# Fitting a minibinder around an arginine of ABHD14B

An arginine projects from a loop of human ABHD14B, a putative protein-lysine deacylase. It offers a binder a positive charge, hydrogen-bond donors and a long stem to pack against. Here an 88-residue helical minibinder is varied against the surrounding site. All structures are modelled, and the binding effects are computed from them rather than measured.

Target sequence: AASVEQREGTIQVQGQALFFREALPGSGQARFSVLLLHGIRFSSETWQNLGTLHRLAQAGYRAVAIDLPGLGHSKEAAAPAPIGELAPGSFLAAVVDALELGPPVVISPSLSGMYSLPFLTAPGSQLPGFVPVAPICTDKINAANYASVKTPALIVYGDQDPMGQTSFEHLKQLPNHRVLIMKGAGHPCYLDKPEEWHTGLLDFLQGLQ

Starting binder: LTDEDVERVLAENQRLLERVAREAIRASGTAAEAKAEVARAKTEEVREVKAKWLDEDDKDSTNRFAWLIYQMIKNRDAMNALIDRAFQ

Here is the predicted structure of the unmutated complex.
Amino acid sequence: AASVEQREGTIQVQGQALFFREALPGSGQARFSVLLLHGIRFSSETWQNLGTLHRLAQAGYRAVAIDLPGLGHSKEAAAPAPIGELAPGSFLAAVVDALELGPPVVISPSLSGMYSLPFLTAPGSQLPGFVPVAPICTDKINAANYASVKTPALIVYGDQDPMGQTSFEHLKQLPNHRVLIMKGAGHPCYLDKPEEWHTGLLDFLQGLQ
Amino acid sequence: LTDEDVERVLAENQRLLERVAREAIRASGTAAEAKAEVARAKTEEVREVKAKWLDEDDKDSTNRFAWLIYQMIKNRDAMNALIDRAFQ
Repeated sequence: AASVEQREGTIQVQGQALFFREALPGSGQARFSVLLLHGIRFSSETWQNLGTLHRLAQAGYRAVAIDLPGLGHSKEAAAPAPIGELAPGSFLAAVVDALELGPPVVISPSLSGMYSLPFLTAPGSQLPGFVPVAPICTDKINAANYASVKTPALIVYGDQDPMGQTSFEHLKQLPNHRVLIMKGAGHPCYLDKPEEWHTGLLDFLQGLQ
Repeated sequence: LTDEDVERVLAENQRLLERVAREAIRASGTAAEAKAEVARAKTEEVREVKAKWLDEDDKDSTNRFAWLIYQMIKNRDAMNALIDRAFQ
């Protein structure tokens, strides 16, 4: 079995300290980085406890999960925008720079849509992949901006989650997308169906260039 | 958190944000200033609703909370439209 190296720490982003957890392939060589965000009642610990960080590292990716401003172990950090308004795309750009991720795949559930969507759609943005999980703020990105995004996306939601269908109606405007709908799953669908989550995620990542 | 609780919280949220928006229209020089007041009120109410109603060990509570927050965002967006009309 491939070894995995795990670490925790903090980074400075626009003058605010943000907590992160990461898992790395033991070889020290990663195909690319995966940045994992979280919803309002969760944190980077969710990805640790679910085993997603470990599985990504085992599969050859550098997996990094941050705690968003005001949440988890980043409680002292000020959020750059009110909940439900788009944050500046420069916020996640600064996170990527501080962690030296290179262009990452971004996993973005629920709340974190306010951060990921402006980052994804910023002029010149080129990510290897995007994995939205019923994110908020999808109505705040116009059709032209969705249409301009070349990034491959895996759109994920549970069929028992009314936010899933709502967000999908906007996200389907991304020209390069696949859909993973988890039967019987609610809003934190990755918690409800962890095997389907990991299988679908890893399949998507394997197919990226 | 029951369906009746959700309906009552949303009705109270709508009334609160409308009152805040109308007061902000009177007190602010710009639409942006008025919208900031509504955004602050919504954010504070989200915090209060989380503290009072979210049971982290209850999956149904998590689903209802997510839906409730989404609807509160829609209420804020409606107030932003009201504010825009007032400042046109």

The binder's second and third helices meet the target, and the loop joining them passes that arginine, Arg41. Each step edits the working design, meaning the best binder so far, and is compared with it.

## 1. Ala66→His

Ala66, in the binder's third helix, rests against target His187. Changing it to histidine is predicted to destabilize the complex, so alanine stays. The variant has no reliably modelled pose, leaving the cause open.

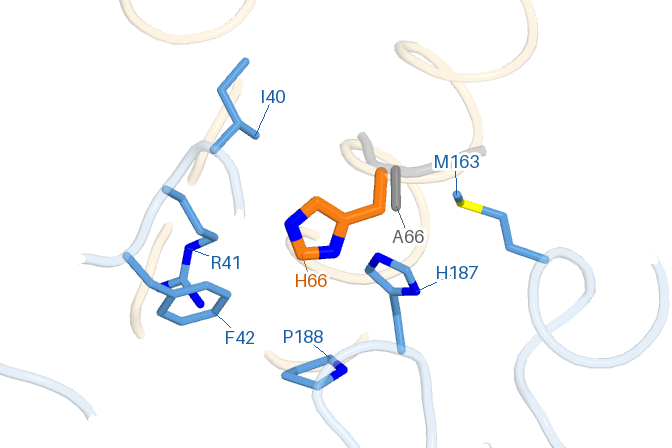
Ala66→His near target Arg41, Phe42 and His187, with the old side chain gray, the new one orange and target residues blue. Each close-up shows one of several predicted models, with close polar atoms joined by dashes; a bond that most other predictions lack is treated as absent in the text.

## 2. Leu54→Gly

Leu54, in the binder's loop, lies against target Arg41. If tested, the glycine variant should come out far ahead, and it becomes the working design.

The backbones of binder Gly54 and Ser61 now hydrogen-bond to Arg41, while binder Phe65 packs against it. Removing leucine probably lets this region settle differently around the arginine.

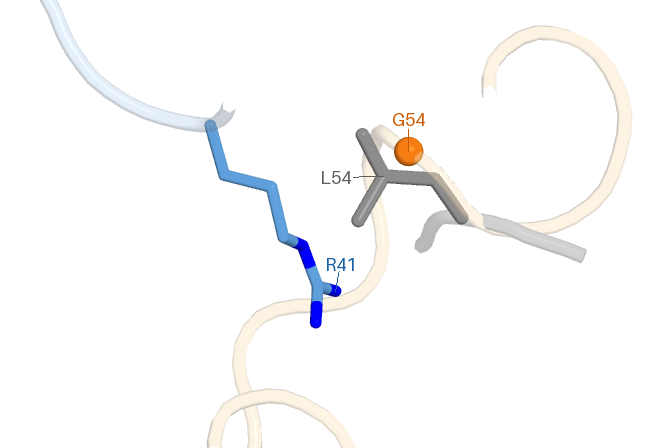
Leu54→Gly beside target Arg41, with the old binder laid onto the new pose.

## 3. Ile73→Tyr

Ile73, in the third helix, contacts target Gly84. The tyrosine variant is one to drop, with far weaker predicted binding. No dependable pose emerges, though a large ring may simply not fit so near the target's backbone.

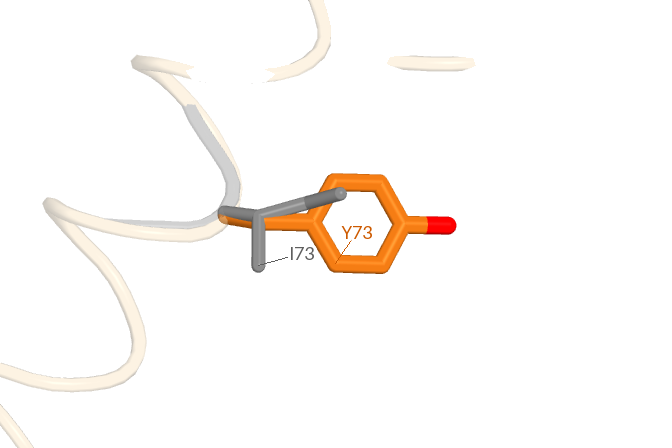
Ile73→Tyr with the old binder laid onto the new pose and no target residue near enough to draw.

## 4. Lys50→Met

Lys50, in the second helix, leans on target Ile40. Following the change to methionine, the target is expected to be bound better, and the edit is kept.

Met50 retains that contact, and binder Ile69 joins it, although Gly54 loses its hydrogen bond. An uncharged chain plausibly suits the nonpolar isoleucine better.

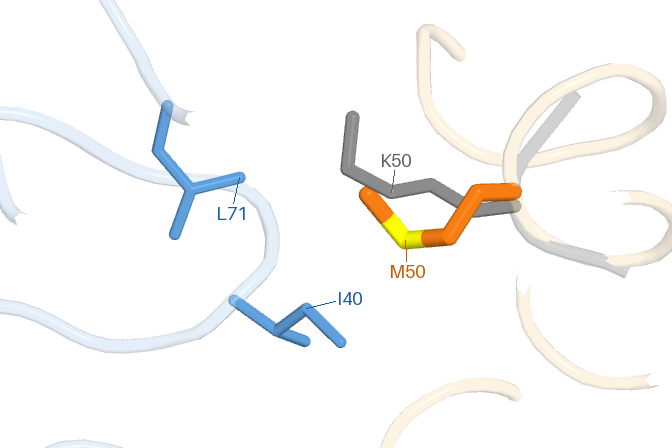
Lys50→Met near target Ile40 and Leu71.

## 5. Lys42→His, Thr62→Ile and Ala66→His

Binder Lys42, in the second helix, hydrogen-bonds to the backbone of target Ile83. In the third helix, Thr62 hydrogen-bonds to target Arg41 and touches target Phe42 and Pro188, while Ala66 meets target His187. Together the edits are predicted to stabilize the complex, and all three are carried forward.

His42 keeps the backbone bond, Ile62 packs against Arg41 and Pro188, and His66 reaches Arg41, Phe42 and His187. In the binder's loop, Gly54 regains its bond and Asp57 forms a salt bridge with Arg41. This step alone cannot assign the credit.

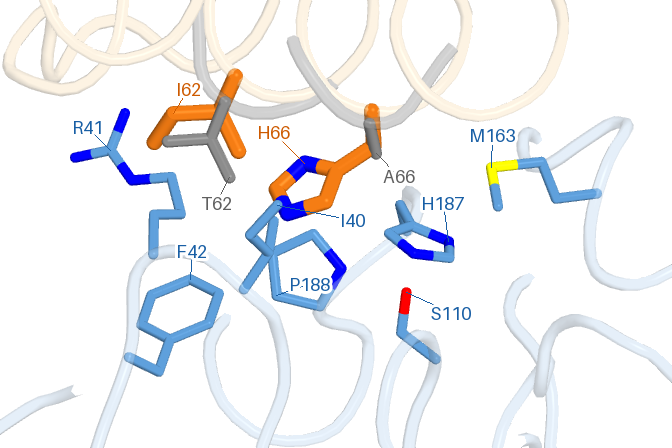
Ala66→His and Thr62→Ile among target Arg41, Phe42, His187 and Pro188.

## 6. Ile62→Thr

This edit reverses only Ile62, which lies against target Arg41 and Pro188. In a test it should fall behind the working design, so isoleucine stays.

Threonine recovers its hydrogen bond to Arg41 but gives up packing against it. Nonpolar contact appears to be worth more here, which suggests that Ile62 contributes to the previous gain.

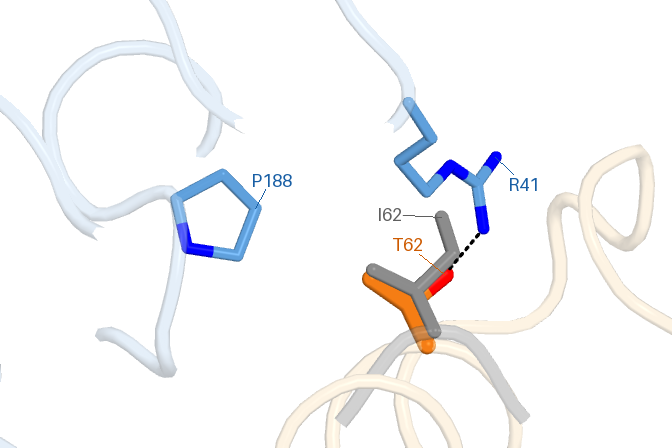
Ile62→Thr beside target Arg41 and Pro188.

## 7. Trp53→Asp

Trp53, at the end of the second helix, only grazes target Arg41. The aspartate variant is set aside, as it is predicted to bind less well.

Asp53 forms a salt bridge with Arg41, but binder Asp57 loses its own and Gly54 loses its hydrogen bond. The new charge seems to compete with the arginine's existing partners.

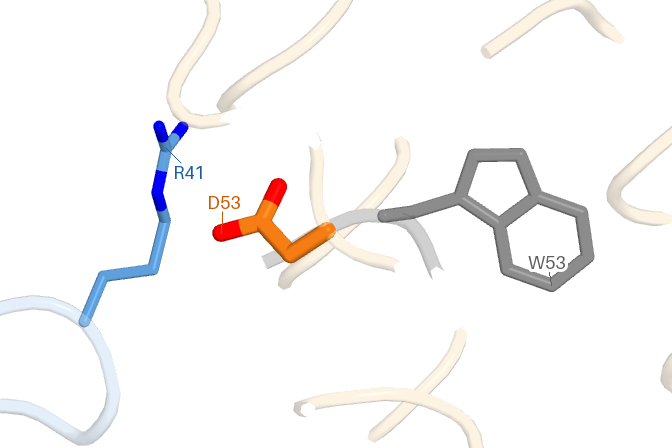
Trp53→Asp beside target Arg41.

## 8. Trp67→Tyr

Trp67, in the third helix, covers target Pro162 and Met163. With tyrosine there, the target is expected to be held slightly less well, and tryptophan remains.

Tyr67 merely brushes Met163. A smaller ring bearing a polar hydroxyl may be a poorer match for this nonpolar patch.

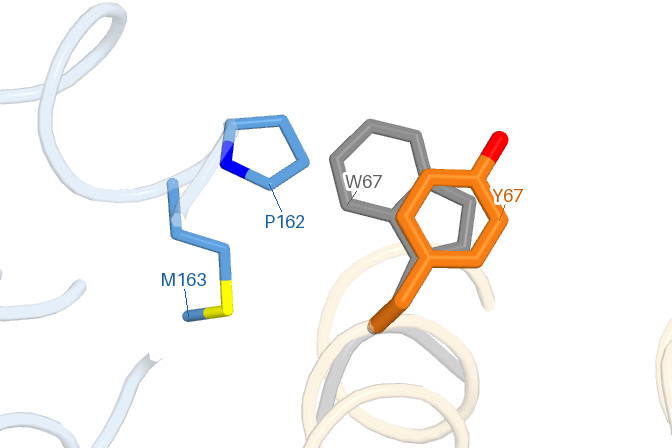
Trp67→Tyr near target Pro162 and Met163.

## 9. Gly54→Arg, Trp67→Val and Tyr70→Val

Gly54 bonds through its backbone to target Arg41. Trp67 touches target Pro162 and shares target Met163 with Tyr70, one helical turn along. The combination is predicted to destabilize the complex and is not kept.

Arg54 preserves the backbone bond, Val67 touches only Pro162, and Val70 still meets Met163. Lost aromatic surface or a positive charge near Arg41 could each be responsible.

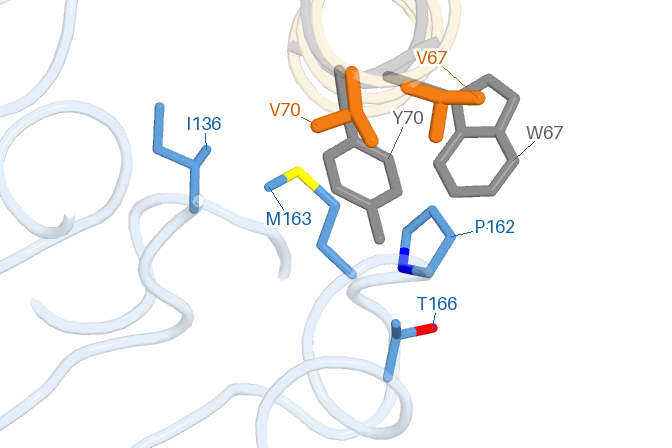
Trp67→Val and Tyr70→Val near target Ile136, Pro162, Met163 and Thr166.

## 10. Gly54→Gln and Asp55→Gln

In the binder's loop, Gly54 hydrogen-bonds to target Arg41, which Asp55 scarcely reaches. If tested, the double glutamine variant should finish about level with the working design, which is retained.

Gln54 makes the same backbone bond and Gln55 stays peripheral. Glycine is apparently not the only acceptable residue at 54, at least in this pairing.

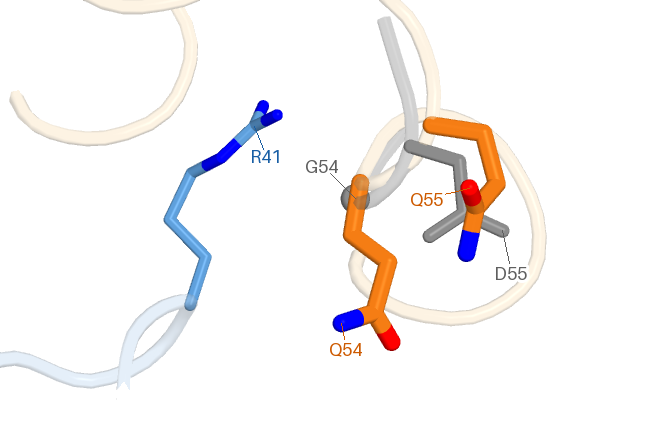
Gly54→Gln and Asp55→Gln beside target Arg41.

## 11. His42→Met and Trp67→Phe

Binder His42 bonds to the backbone of target Ile83, and Trp67 spans target Pro162 and Met163. The variant brings no clear predicted gain or loss and is not adopted.

Met42 has no lasting contact and Phe67 only skims Met163, while binder Arg76 picks up a bond to the Ile83 backbone. That may compensate, but the contacts do not fully explain the tie.

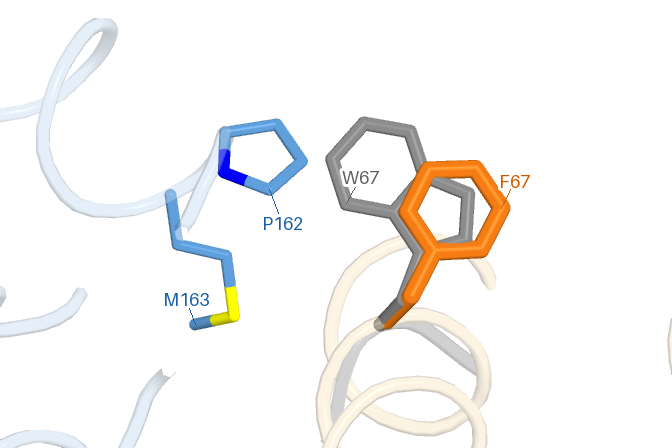
Trp67→Phe near target Pro162 and Met163.

## 12. Gly54→Tyr

Gly54 meets target Arg41 through its backbone. Following the change to tyrosine, weaker binding is expected, so glycine stays.

Tyr54 packs against Arg41, but the arginine loses its backbone bonds from binder positions 54 and 56 and its salt bridge with Asp57. As with leucine, a bulky, largely nonpolar side chain seems to disturb the loop's fit.

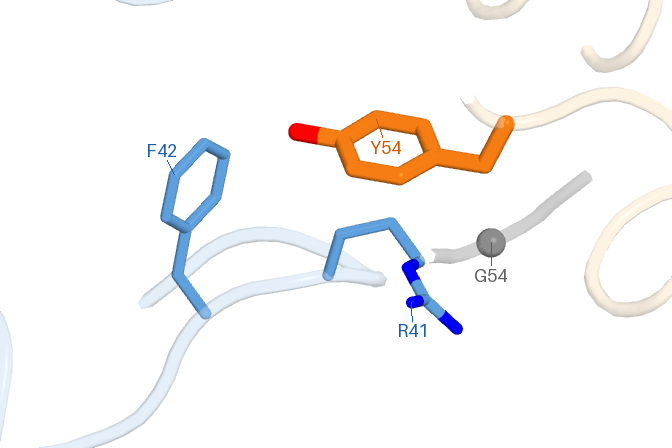
Gly54→Tyr near target Arg41 and Phe42.

## 13. Thr43→Ile

Thr43, in the second helix, makes glancing contact with target Pro82. Isoleucine here is predicted to destabilize the complex and is rejected.

Ile43 does pack against Pro82, but binder His42 loses its bond to target Ile83, and binder Lys59 its salt bridge with target Asp192. The closer local contact may shift the binder at the expense of others.

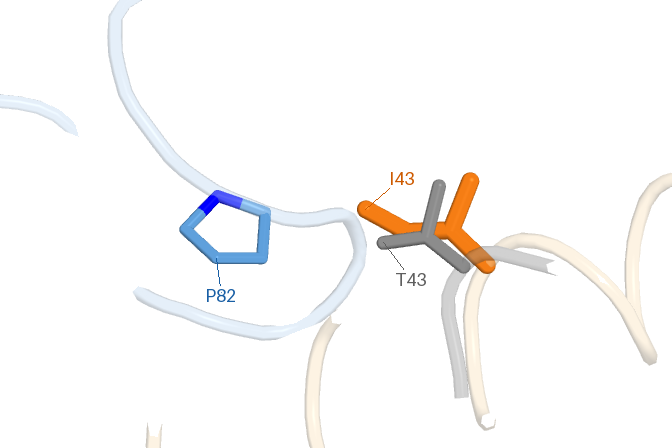
Thr43→Ile beside target Pro82.

## 14. Ile62→Tyr, Phe65→Tyr and Asp77→Tyr

Along the third helix, Ile62 touches target Arg41 and Pro188, Phe65 touches target Ile40 and Arg41, and Asp77 pairs with target Lys140. Put to a test, this variant should trail far behind the working design, and it is discarded.

The binder cannot be placed with confidence. Crowding and a lost charge pair are plausible causes, but no single edit can be blamed.

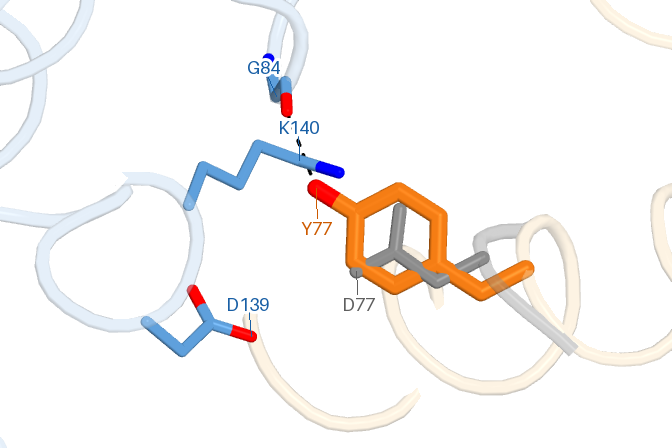
Asp77→Tyr near target Gly84, Asp139 and Lys140.

## 15. His42→Tyr, Gly54→Tyr and Trp67→Lys

Binder His42 and Gly54 hydrogen-bond to target Ile83 and Arg41 respectively, and Trp67 rests on target Pro162 and Met163. This variant is dropped, its computed binding being far poorer.

Tyr42 keeps the Ile83 bond and Tyr54 bonds to the backbone of Arg41, but binder Glu56 and Asp57 lose their bonds to that arginine. Lys67 finds no steady partner. The rearranged loop, echoing step 12, and the vacated nonpolar patch may both contribute.

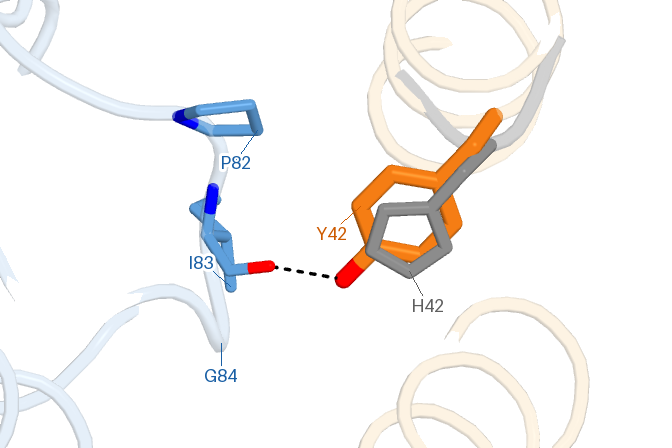
His42→Tyr near target Pro82, Ile83 and Gly84.

## 16. Asp77→Trp

Binder Asp77 forms a salt bridge with target Lys140, close to the like charge of target Asp139. After the change to tryptophan, the target is predicted to be bound less well, so aspartate remains.

Trp77 packs against both residues and hydrogen-bonds to the backbone of target Gly84. However, the salt bridge is gone and binder Trp67 loses its packing, which probably outweighs those additions.

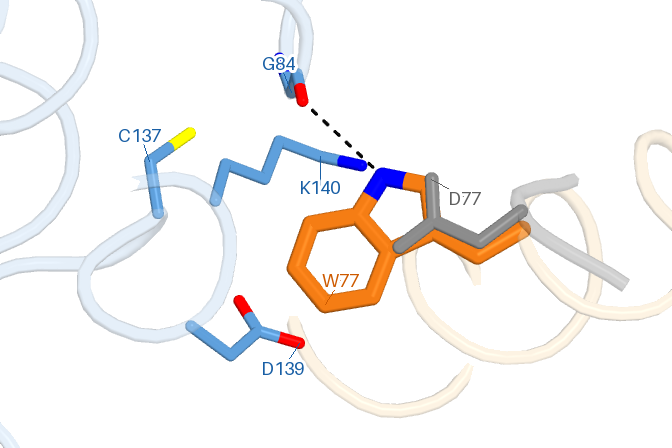
Asp77→Trp among target Gly84, Cys137, Asp139 and Lys140.

## 17. Glu56→Asn and Phe65→Glu

In the binder's loop, Glu56 bonds through its backbone to target Arg41, while the third helix sets Phe65 against target Ile40 and Arg41. The pair of edits is predicted to leave the complex about as stable as before, and neither is kept.

Asn56 preserves the backbone bond, and Glu65 trades packing for a salt bridge with Arg41. New packing by binder Met50 and Ile69 may help offset the missing ring.

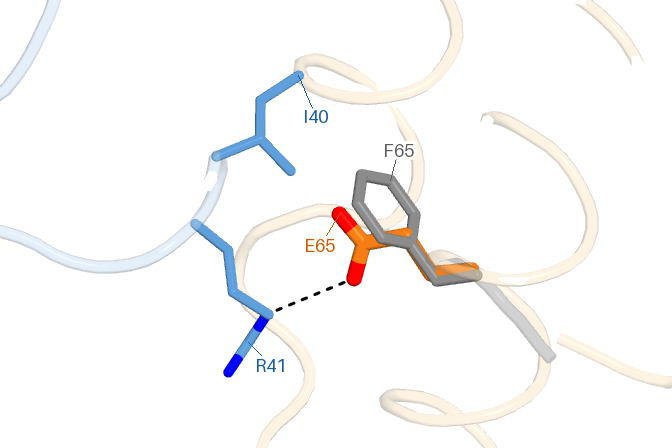
Phe65→Glu beside target Ile40 and Arg41.

## 18. His66→Ala and Arg76→Gln

In the third helix, His66 contacts target Arg41, Phe42 and His187, while Arg76 hovers at the edge of the target loop from Pro82 to Glu85. If tested, the variant should come out slightly ahead, and it becomes the working design.

Ala66 touches only His187, and Gln76 hydrogen-bonds to the backbone of target Ile83. The small gain could come from either edit, but histidine's extra contacts appear dispensable.

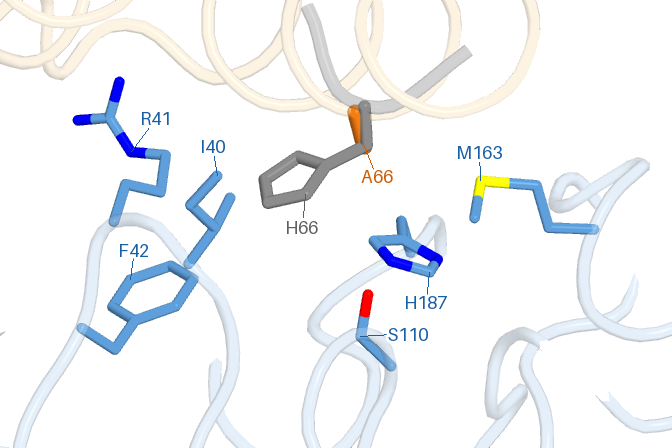
His66→Ala near target Arg41, Phe42 and His187.

## 19. Gly54→Asp

Gly54 still offers target Arg41 a backbone hydrogen bond. Following the change to aspartate, the target is expected to be bound more weakly, and glycine is retained.

Asp54 keeps that bond and adds packing and a salt bridge with Arg41, so the contacts do not explain the loss. Aspartate may favor a less suitable loop shape.

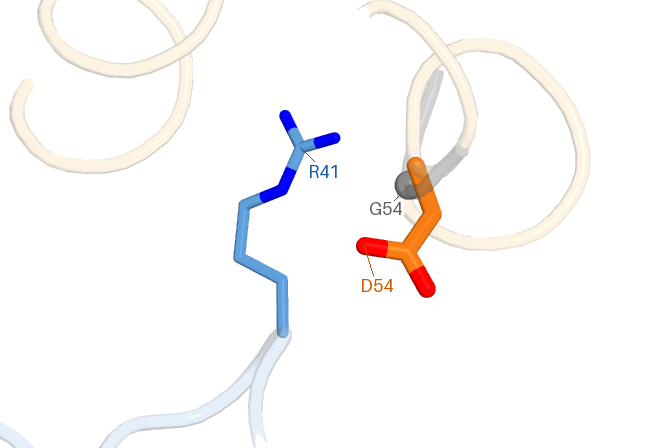
Gly54→Asp beside target Arg41.

## The resulting design

The best design overall is that of step 18, predicted to bind far better than the start. It carries Lys42→His, Lys50→Met, Leu54→Gly, Thr62→Ile and Arg76→Gln, and its interface is modelled with confidence.

Final binder: LTDEDVERVLAENQRLLERVAREAIRASGTAAEAKAEVARAHTEEVREVMAKWGDEDDKDSINRFAWLIYQMIKNQDAMNALIDRAFQ

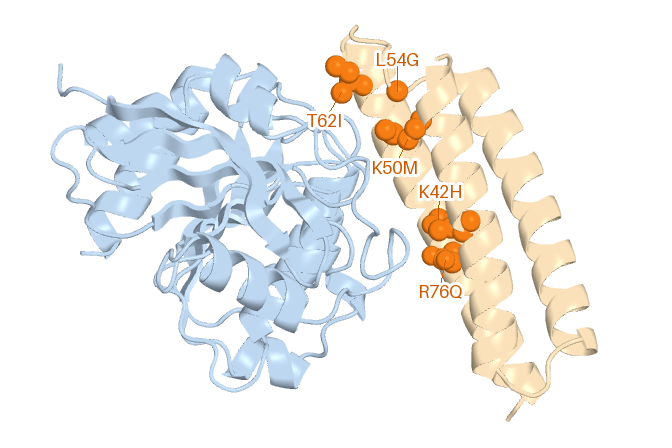
The whole final complex, with the target pale blue, the binder pale orange and side chains that differ from the start as orange spheres.

## What this target wants from a binder

The predictions favor surrounding target Arg41 with backbone hydrogen bonds from binder positions 54 and 56, a salt bridge from Asp57 and nonpolar packing from Ile62. Glycine at 54 outperforms leucine, tyrosine and aspartate, although glutamine is tolerated in a paired edit. Phe65 also lines the arginine, and glutamate can replace it alongside Asn56.

Nearby, they favor nonpolar side chains on nonpolar patches: methionine at 50 against target Ile40, and an aromatic ring at 67, where tryptophan covers target Pro162 and Met163. Isoleucine is much preferred to tyrosine at 73, and alanine suffices at 66.

Polar contacts complete the modelled interface. Binder His42 and Gln76 bond to the backbone of target Ile83, and Asp77 pairs with target Lys140. Binder Lys59 and Asn63 engage target Asp192 and His187, though no edit probes their importance.

The predictions argue against large aromatic rings at 54, 73 and 77, isoleucine at 43, and extra acidic residues at 53 or 54. On this surface, a new contact often comes at the cost of existing ones, so each edit is best judged across the whole interface.